Scientist: The starting design is a 67-residue minibinder against a YcfA family protein from Ferroplasmaceae.

Target: MIFLTTIKTKKVEKGLNAKGFKLDVKHDHKIFRFYIGEEKTRVYTKISHGEVEIGDRLIGLMARELGINKEQFIKLIDCGLSYSEYIKILIDDNVFKQ

Starting binder: QQQLQLQGMIQLASGRRLPYYYSNDGRLYIAYPVRRRRRRYRLLVLDADNGSARAEEVEAEEEEQQQ

In silico complex, binder last:
Amino acid sequence: MIFLTTIKTKKVEKGLNAKGFKLDVKHDHKIFRFYIGEEKTRVYTKISHGEVEIGDRLIGLMARELGINKEQFIKLIDCGLSYSEYIKILIDDNVFKQ
Amino acid sequence: QQQLQLQGMIQLASGRRLPYYYSNDGRLYIAYPVRRRRRRYRLLVLDADNGSARAEEVEAEEEEQQQ
Repeated sequence: MIFLTTIKTKKVEKGLNAKGFKLDVKHDHKIFRFYIGEEKTRVYTKISHGEVEIGDRLIGLMARELGINKEQFIKLIDCGLSYSEYIKILIDDNVFKQ
Repeated sequence: QQQLQLQGMIQLASGRRLPYYYSNDGRLYIAYPVRRRRRRYRLLVLDADNGSARAEEVEAEEEEQQQ
């Protein structure tokens, strides 16, 4: 199923935080970085301050930065993709090698 | 009895690497170091089928040398 709608930024924040991402607010942007336990990974995405909703184009960009497609991104924010399932995807796609 | 076979390494942002293992029951295990003790590791047990994770403490020095 293809979602061609917007997602509230607060929903994205909550979903990513539930899946092992930590928010780091910078001067120019917000960074959501993936952690395995207490260890930082190289996987992160960012958005500009002031974004209240995230549209289809930004959803695609954020998904690519997180090493997944748009459908997987929506599932990651919701209940459809677990923390462990996400890690397995990144391992299988060799996202951690670089 | 469960046996863990090293499957590969996860490279962290710091450049450090975490070994990961699959058990014969399909669970993903990642050895996650506890920074309080450099010789002590905490094994983060991830059950990819259930989407749950728990930590187990493992002493890394037990595999350091066999003489």

How does it sit?

Colleague: All structures and binding effects here are computed, not measured. The binder's sheet lays Ile10, Tyr20, Tyr22, Leu28, Ile30 and Leu46 against target Ile36, Phe96 and the helical stretch from Tyr83 to Ile91. Binder Leu12, Ala13 and Tyr32 meet the target loop from Glu38 to Thr41.

Scientist: What does Leu18→Ile do?

Colleague: It is predicted to be tolerated, without benefit, and is not kept. Either side chain on strand 2 only grazes target Ile36.

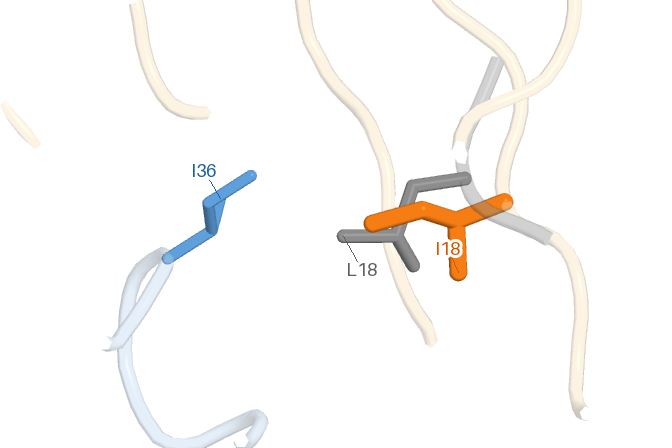
Leu18→Ile beside target Ile36, with the old side chain gray, the new one orange and target residues blue. Throughout, dashed lines are the polar contacts of just the one model drawn; a bond that most other predictions lack is treated as absent in the text.

Scientist: And Gln11→Val/Tyr22→Leu/Glu59→Ser?

Colleague: Predicted affinity holds level, so the starting design remains the incumbent. Val11 gains a backbone hydrogen bond with target Phe96, while Leu22 gives up packing against target Lys88, and Ser59 makes no lasting contact.

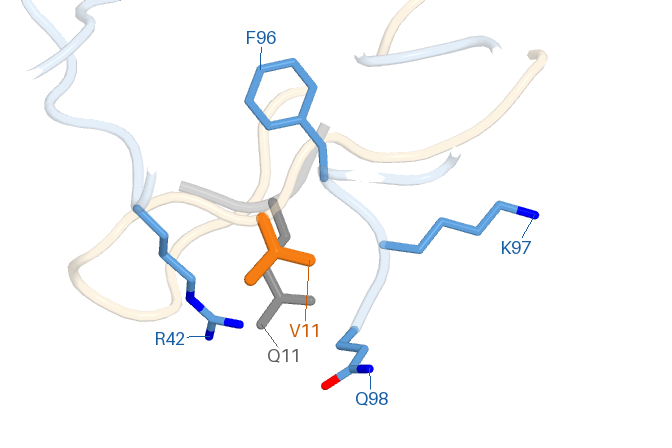
Gln11→Val with target Arg42, Phe96, Lys97 and Gln98.

Scientist: What about Leu12→Glu/Tyr32→Lys/Gly51→Lys?

Colleague: A predicted loss, with no reliable placement. Leu12 and Tyr32 normally rest against target Glu39. Glu12 may repel that acid, and Lys32 lacks the ring for packing, but their effects cannot be separated.

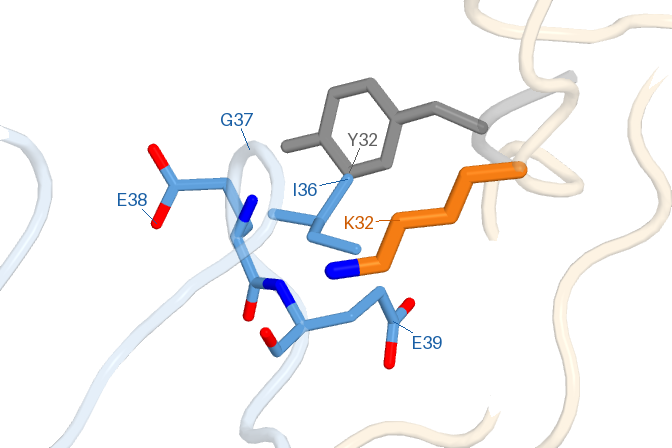
Tyr32→Lys, overlaid on the incumbent's pose, with target Ile36 through Glu39.

Scientist: How does Ile10→Phe/Leu18→Ile/Ile30→His fare?

Colleague: Predicted affinity falls sharply, and the pose is uncertain. The incumbent's Ile10 and Ile30 share the hydrophobic patch around target Ile36. With Ile18 tolerated alone, the likely trouble is phenylalanine's bulk, histidine's polarity or both.

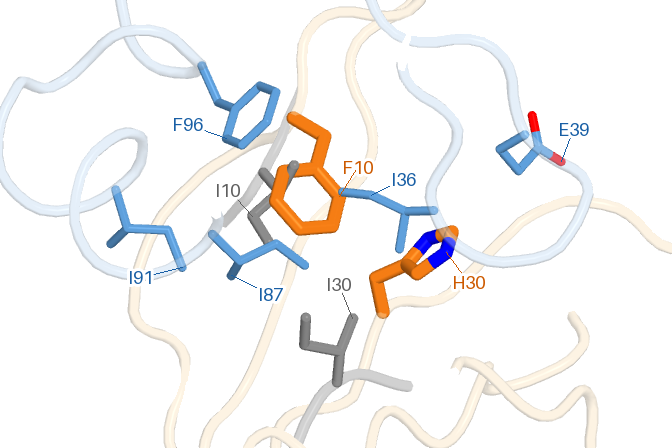
Ile10→Phe/Ile30→His with target Ile36, Glu39, Ile87, Ile91 and Phe96.

Scientist: And Tyr32→Trp/Pro33→Val/Gly51→Ala?

Colleague: This variant is predicted to be tolerated, and the incumbent stays. Trp32 loses the hydrogen bond to target Glu38's backbone but still lies against Glu39, suggesting that bond is dispensable. Val33 and Ala51 make no steady contact.

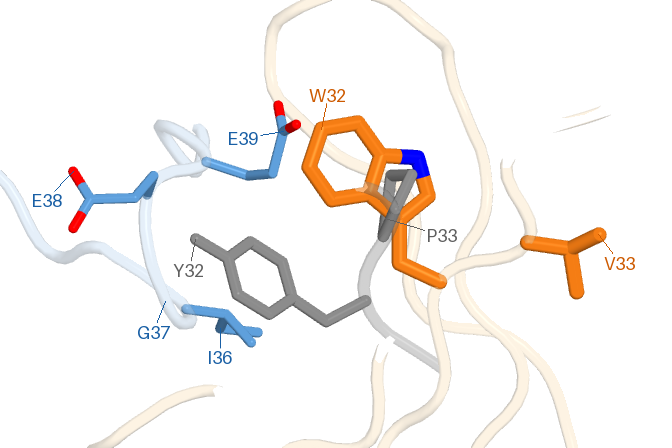
Tyr32→Trp/Pro33→Val with target Ile36 through Glu39.

Scientist: What happens with Gln11→Val/Ala48→Leu/Gln66→Met?

Colleague: A predicted gain, making this the incumbent. Val11 pairs its backbone with target Phe96, and loop residue Leu48 packs against target Ser84 and Lys88, which alanine hardly reaches. Val11 also appears in a neutral variant, so the longer Leu48 may matter, though nothing isolates it.

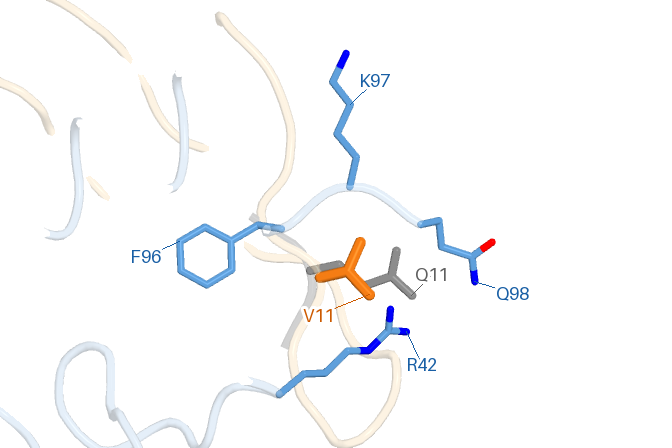
Gln11→Val with target Arg42, Phe96, Lys97 and Gln98.

Scientist: From there, Arg16→Lys/Ile30→Ala/Ala53→Pro?

Colleague: It is expected to be a weaker binder, and has no dependable pose. Lys16 may disturb the salt bridge to target Glu39, Ala30 offers target Ile36 less surface, and proline could distort strand 5 beside target Tyr83.

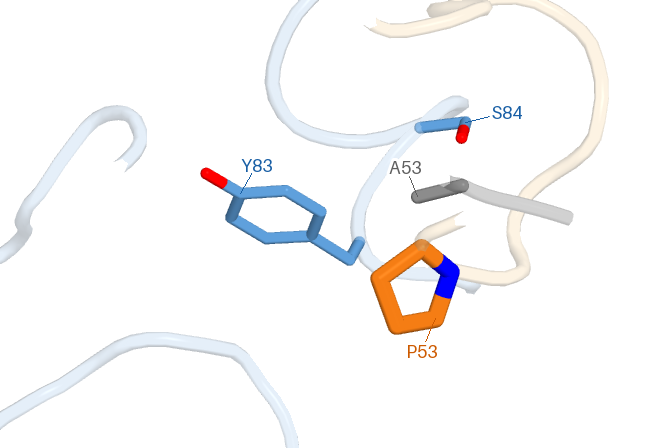
Ala53→Pro, overlaid on the incumbent's pose, with target Tyr83 and Ser84.

Scientist: And Val11→Ile/Leu28→Ile/Ala53→Leu?

Colleague: Predicted affinity falls. Ile28 and Leu53 keep their target partners, Ile91 and Tyr83, but Ile11 loses the backbone bond to target Phe96, and binder Leu46 leaves Tyr83. Fit seems to matter beyond hydrophobicity.

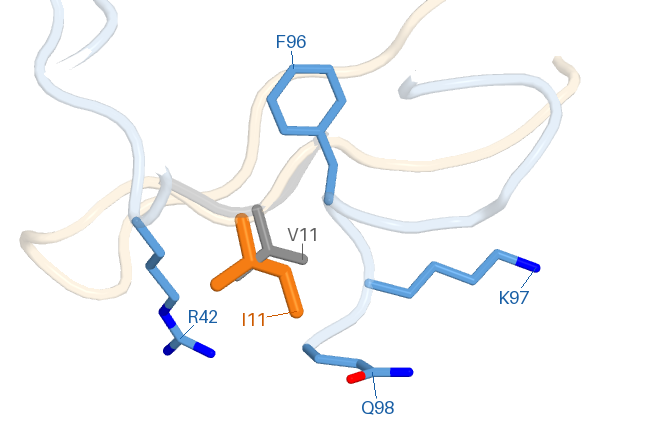
Val11→Ile with target Arg42, Phe96, Lys97 and Gln98.

Scientist: What about the binder's Arg42→Tyr?

Colleague: That change is predicted to be advantageous and is kept. It removes a salt bridge from strand 4 to target Glu38, and the tyrosine finds no steady partner. Binder Tyr32 now packs against Glu38, so the benefit may be indirect.

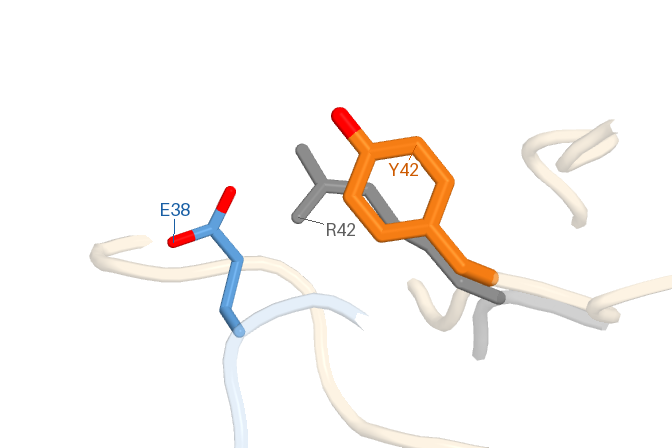
Binder Arg42→Tyr with target Glu38.

Scientist: And Val11→Asp/Arg35→Tyr/Leu46→Ile?

Colleague: A large predicted loss, without a trustworthy pose. Aspartate favors strands less than valine and may upset the pairing with target Phe96. Ile46, branched nearer the backbone, may also fit poorly against target Tyr83, Ser84 and Ile87.

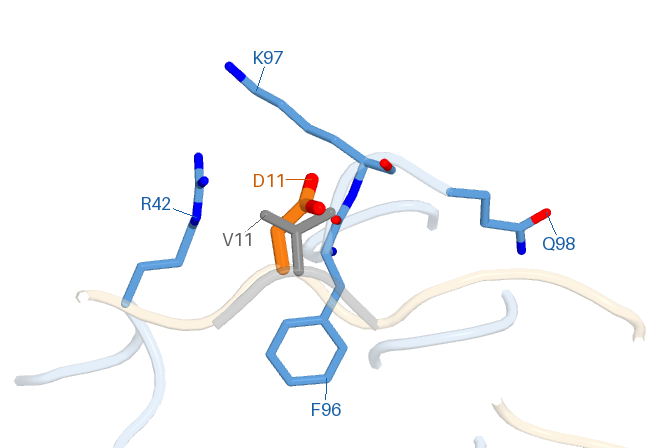
Val11→Asp with target Arg42, Phe96, Lys97 and Gln98.

Scientist: How about Val11→Asp/Leu12→Tyr/Ala13→Glu?

Colleague: It is predicted to be severely damaging, and its placement is unresolved. In the incumbent, these residues make backbone hydrogen bonds to target Phe96, Arg42 and Lys40, respectively. Added charge and bulk plausibly prevent that close approach.

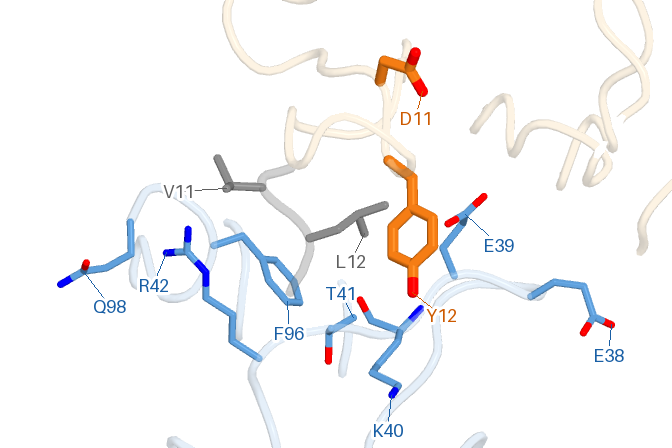
Val11→Asp/Leu12→Tyr, overlaid on the incumbent's pose, with target Glu38 through Arg42, Phe96 and Gln98.

Scientist: And Tyr22→Leu/Arg27→Lys/Glu64→Ala?

Colleague: Predicted affinity rises, and all three carry forward. The contacts do not explain it: none of the new residues steadily touches the target, and binder positions 22 and 28 lose their packing against target Lys88 and Ile91.

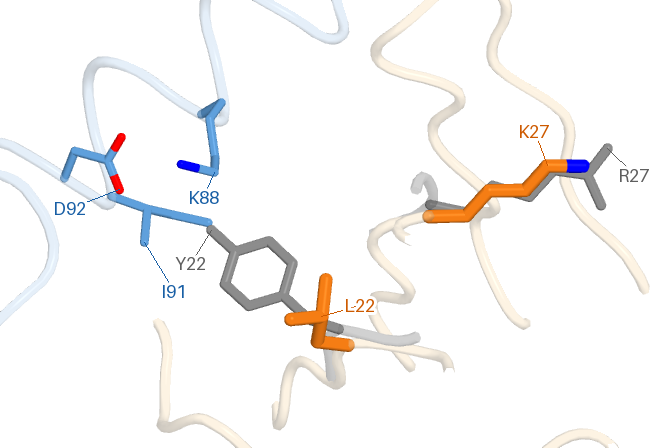
Tyr22→Leu/Arg27→Lys with target Lys88, Ile91 and Asp92.

Scientist: What does Arg16→Asp/Leu28→Trp/Leu44→Arg do?

Colleague: It is expected to be a much weaker binder. Asp16 loses the salt bridge to target Glu39, and binder Val11 loses its bond to target Phe96. Binder Trp28 and Asp49 gain contacts with target Lys88, apparently too little to compensate.

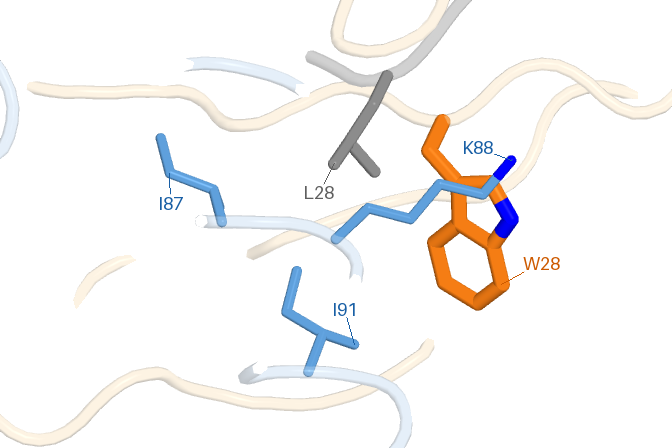
Leu28→Trp with target Ile87, Lys88 and Ile91.

Scientist: And Leu18→Glu/Tyr32→Phe/Leu46→Gly?

Colleague: Predicted affinity falls steeply, leaving no clear pose. Gly46 removes a side chain that lies against the target helix and may loosen strand 4. Glu18 could also repel target Glu39. Phe32's share is unknown.

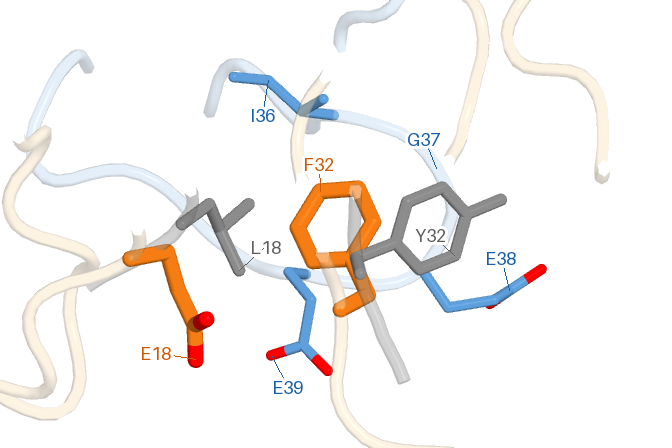
Leu18→Glu/Tyr32→Phe with target Ile36 through Glu39.

Scientist: What about Gln3→Lys/Val11→Gln/Tyr42→Arg?

Colleague: A large predicted loss. Binder Arg42 regains its salt bridge to target Glu38 while Tyr32 loses its packing there, undoing an earlier gain. Gln11 keeps the backbone bond to target Phe96 but no longer packs against it, which may add to the cost.

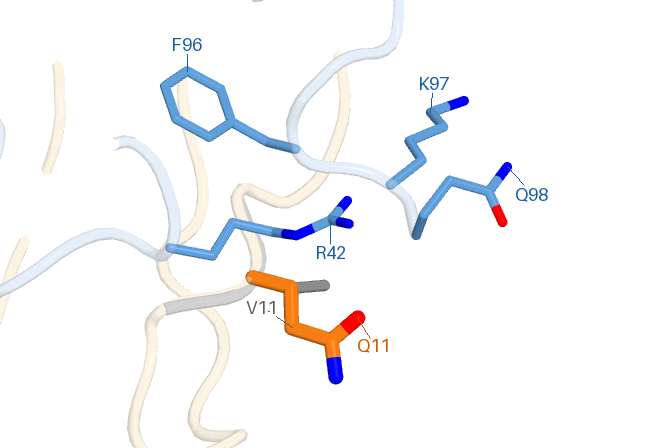
Val11→Gln with target Arg42, Phe96, Lys97 and Gln98.

Scientist: And Val45→Ile/Asn50→Thr/Glu63→Leu?

Colleague: A large predicted gain, and a new incumbent. None of these positions has a steady target contact before or after. Binder Leu44, next to Ile45 on strand 4, now packs against target Ile36, perhaps through a shift in the sheet, but that hardly explains the size.

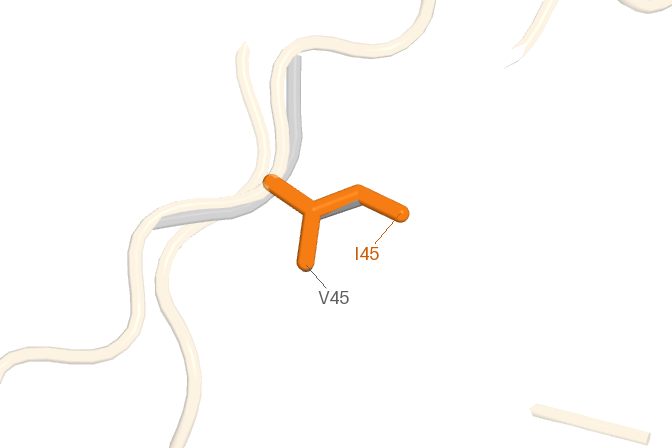
Val45→Ile, with no target residue near enough to draw.

Scientist: How does Tyr32→His/Arg35→Thr/Leu46→Phe fare?

Colleague: It is predicted to be highly damaging. His32 hydrogen-bonds to target Glu39 but stops covering Gly37 and Glu38. Phe46 keeps leucine's partners, yet binder Leu44 loses target Tyr83, possibly through crowding, and binder Leu18 loses target Glu39.

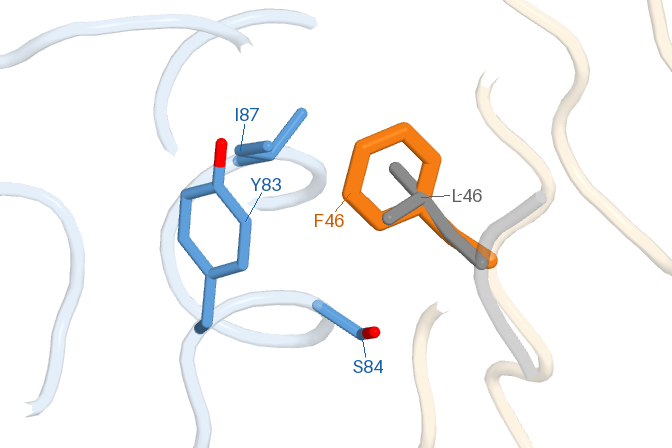
Leu46→Phe with target Tyr83, Ser84 and Ile87.

Scientist: Which design is best overall?

Colleague: The incumbent, carrying Gln11→Val/Tyr22→Leu/Arg27→Lys/Arg42→Tyr/Val45→Ile/Ala48→Leu/Asn50→Thr/Glu63→Leu/Glu64→Ala/Gln66→Met. It is expected to be a much stronger binder than the start, with a confidently modelled interface.

Final binder: QQQLQLQGMIVLASGRRLPYYLSNDGKLYIAYPVRRRRRRYYLLILDLDTGSARAEEVEAEELAQMQ

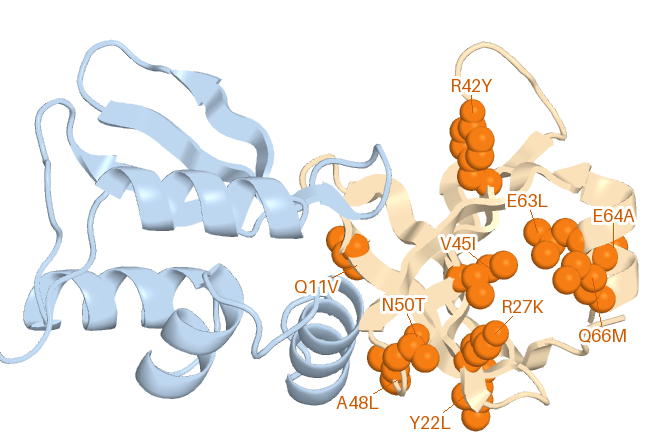
The final complex, with the target pale blue, the binder pale orange and side chains differing from the start as orange spheres.

Scientist: So what does this target want?

Colleague: The predictions favor a sheet presenting aliphatic side chains: binder Ile10, Ile30 and Leu44 around target Ile36, and Leu46 and Leu48 along the target helix. They favor valine at binder position 11 and a small Ala13, pairing backbones with target Phe96 and Lys40. Target Glu39 is best met by binder Leu12, Leu18, a positive Arg16 and a large aromatic at 32. At binder position 42, tyrosine is preferred despite arginine's salt bridge.

They disfavor variants with acids at binder positions 11, 12, 13, 16 or 18, lysine or histidine at 32, or replacements for Ile30 or Leu46. Those changes all come in combinations, so each warning is an inference.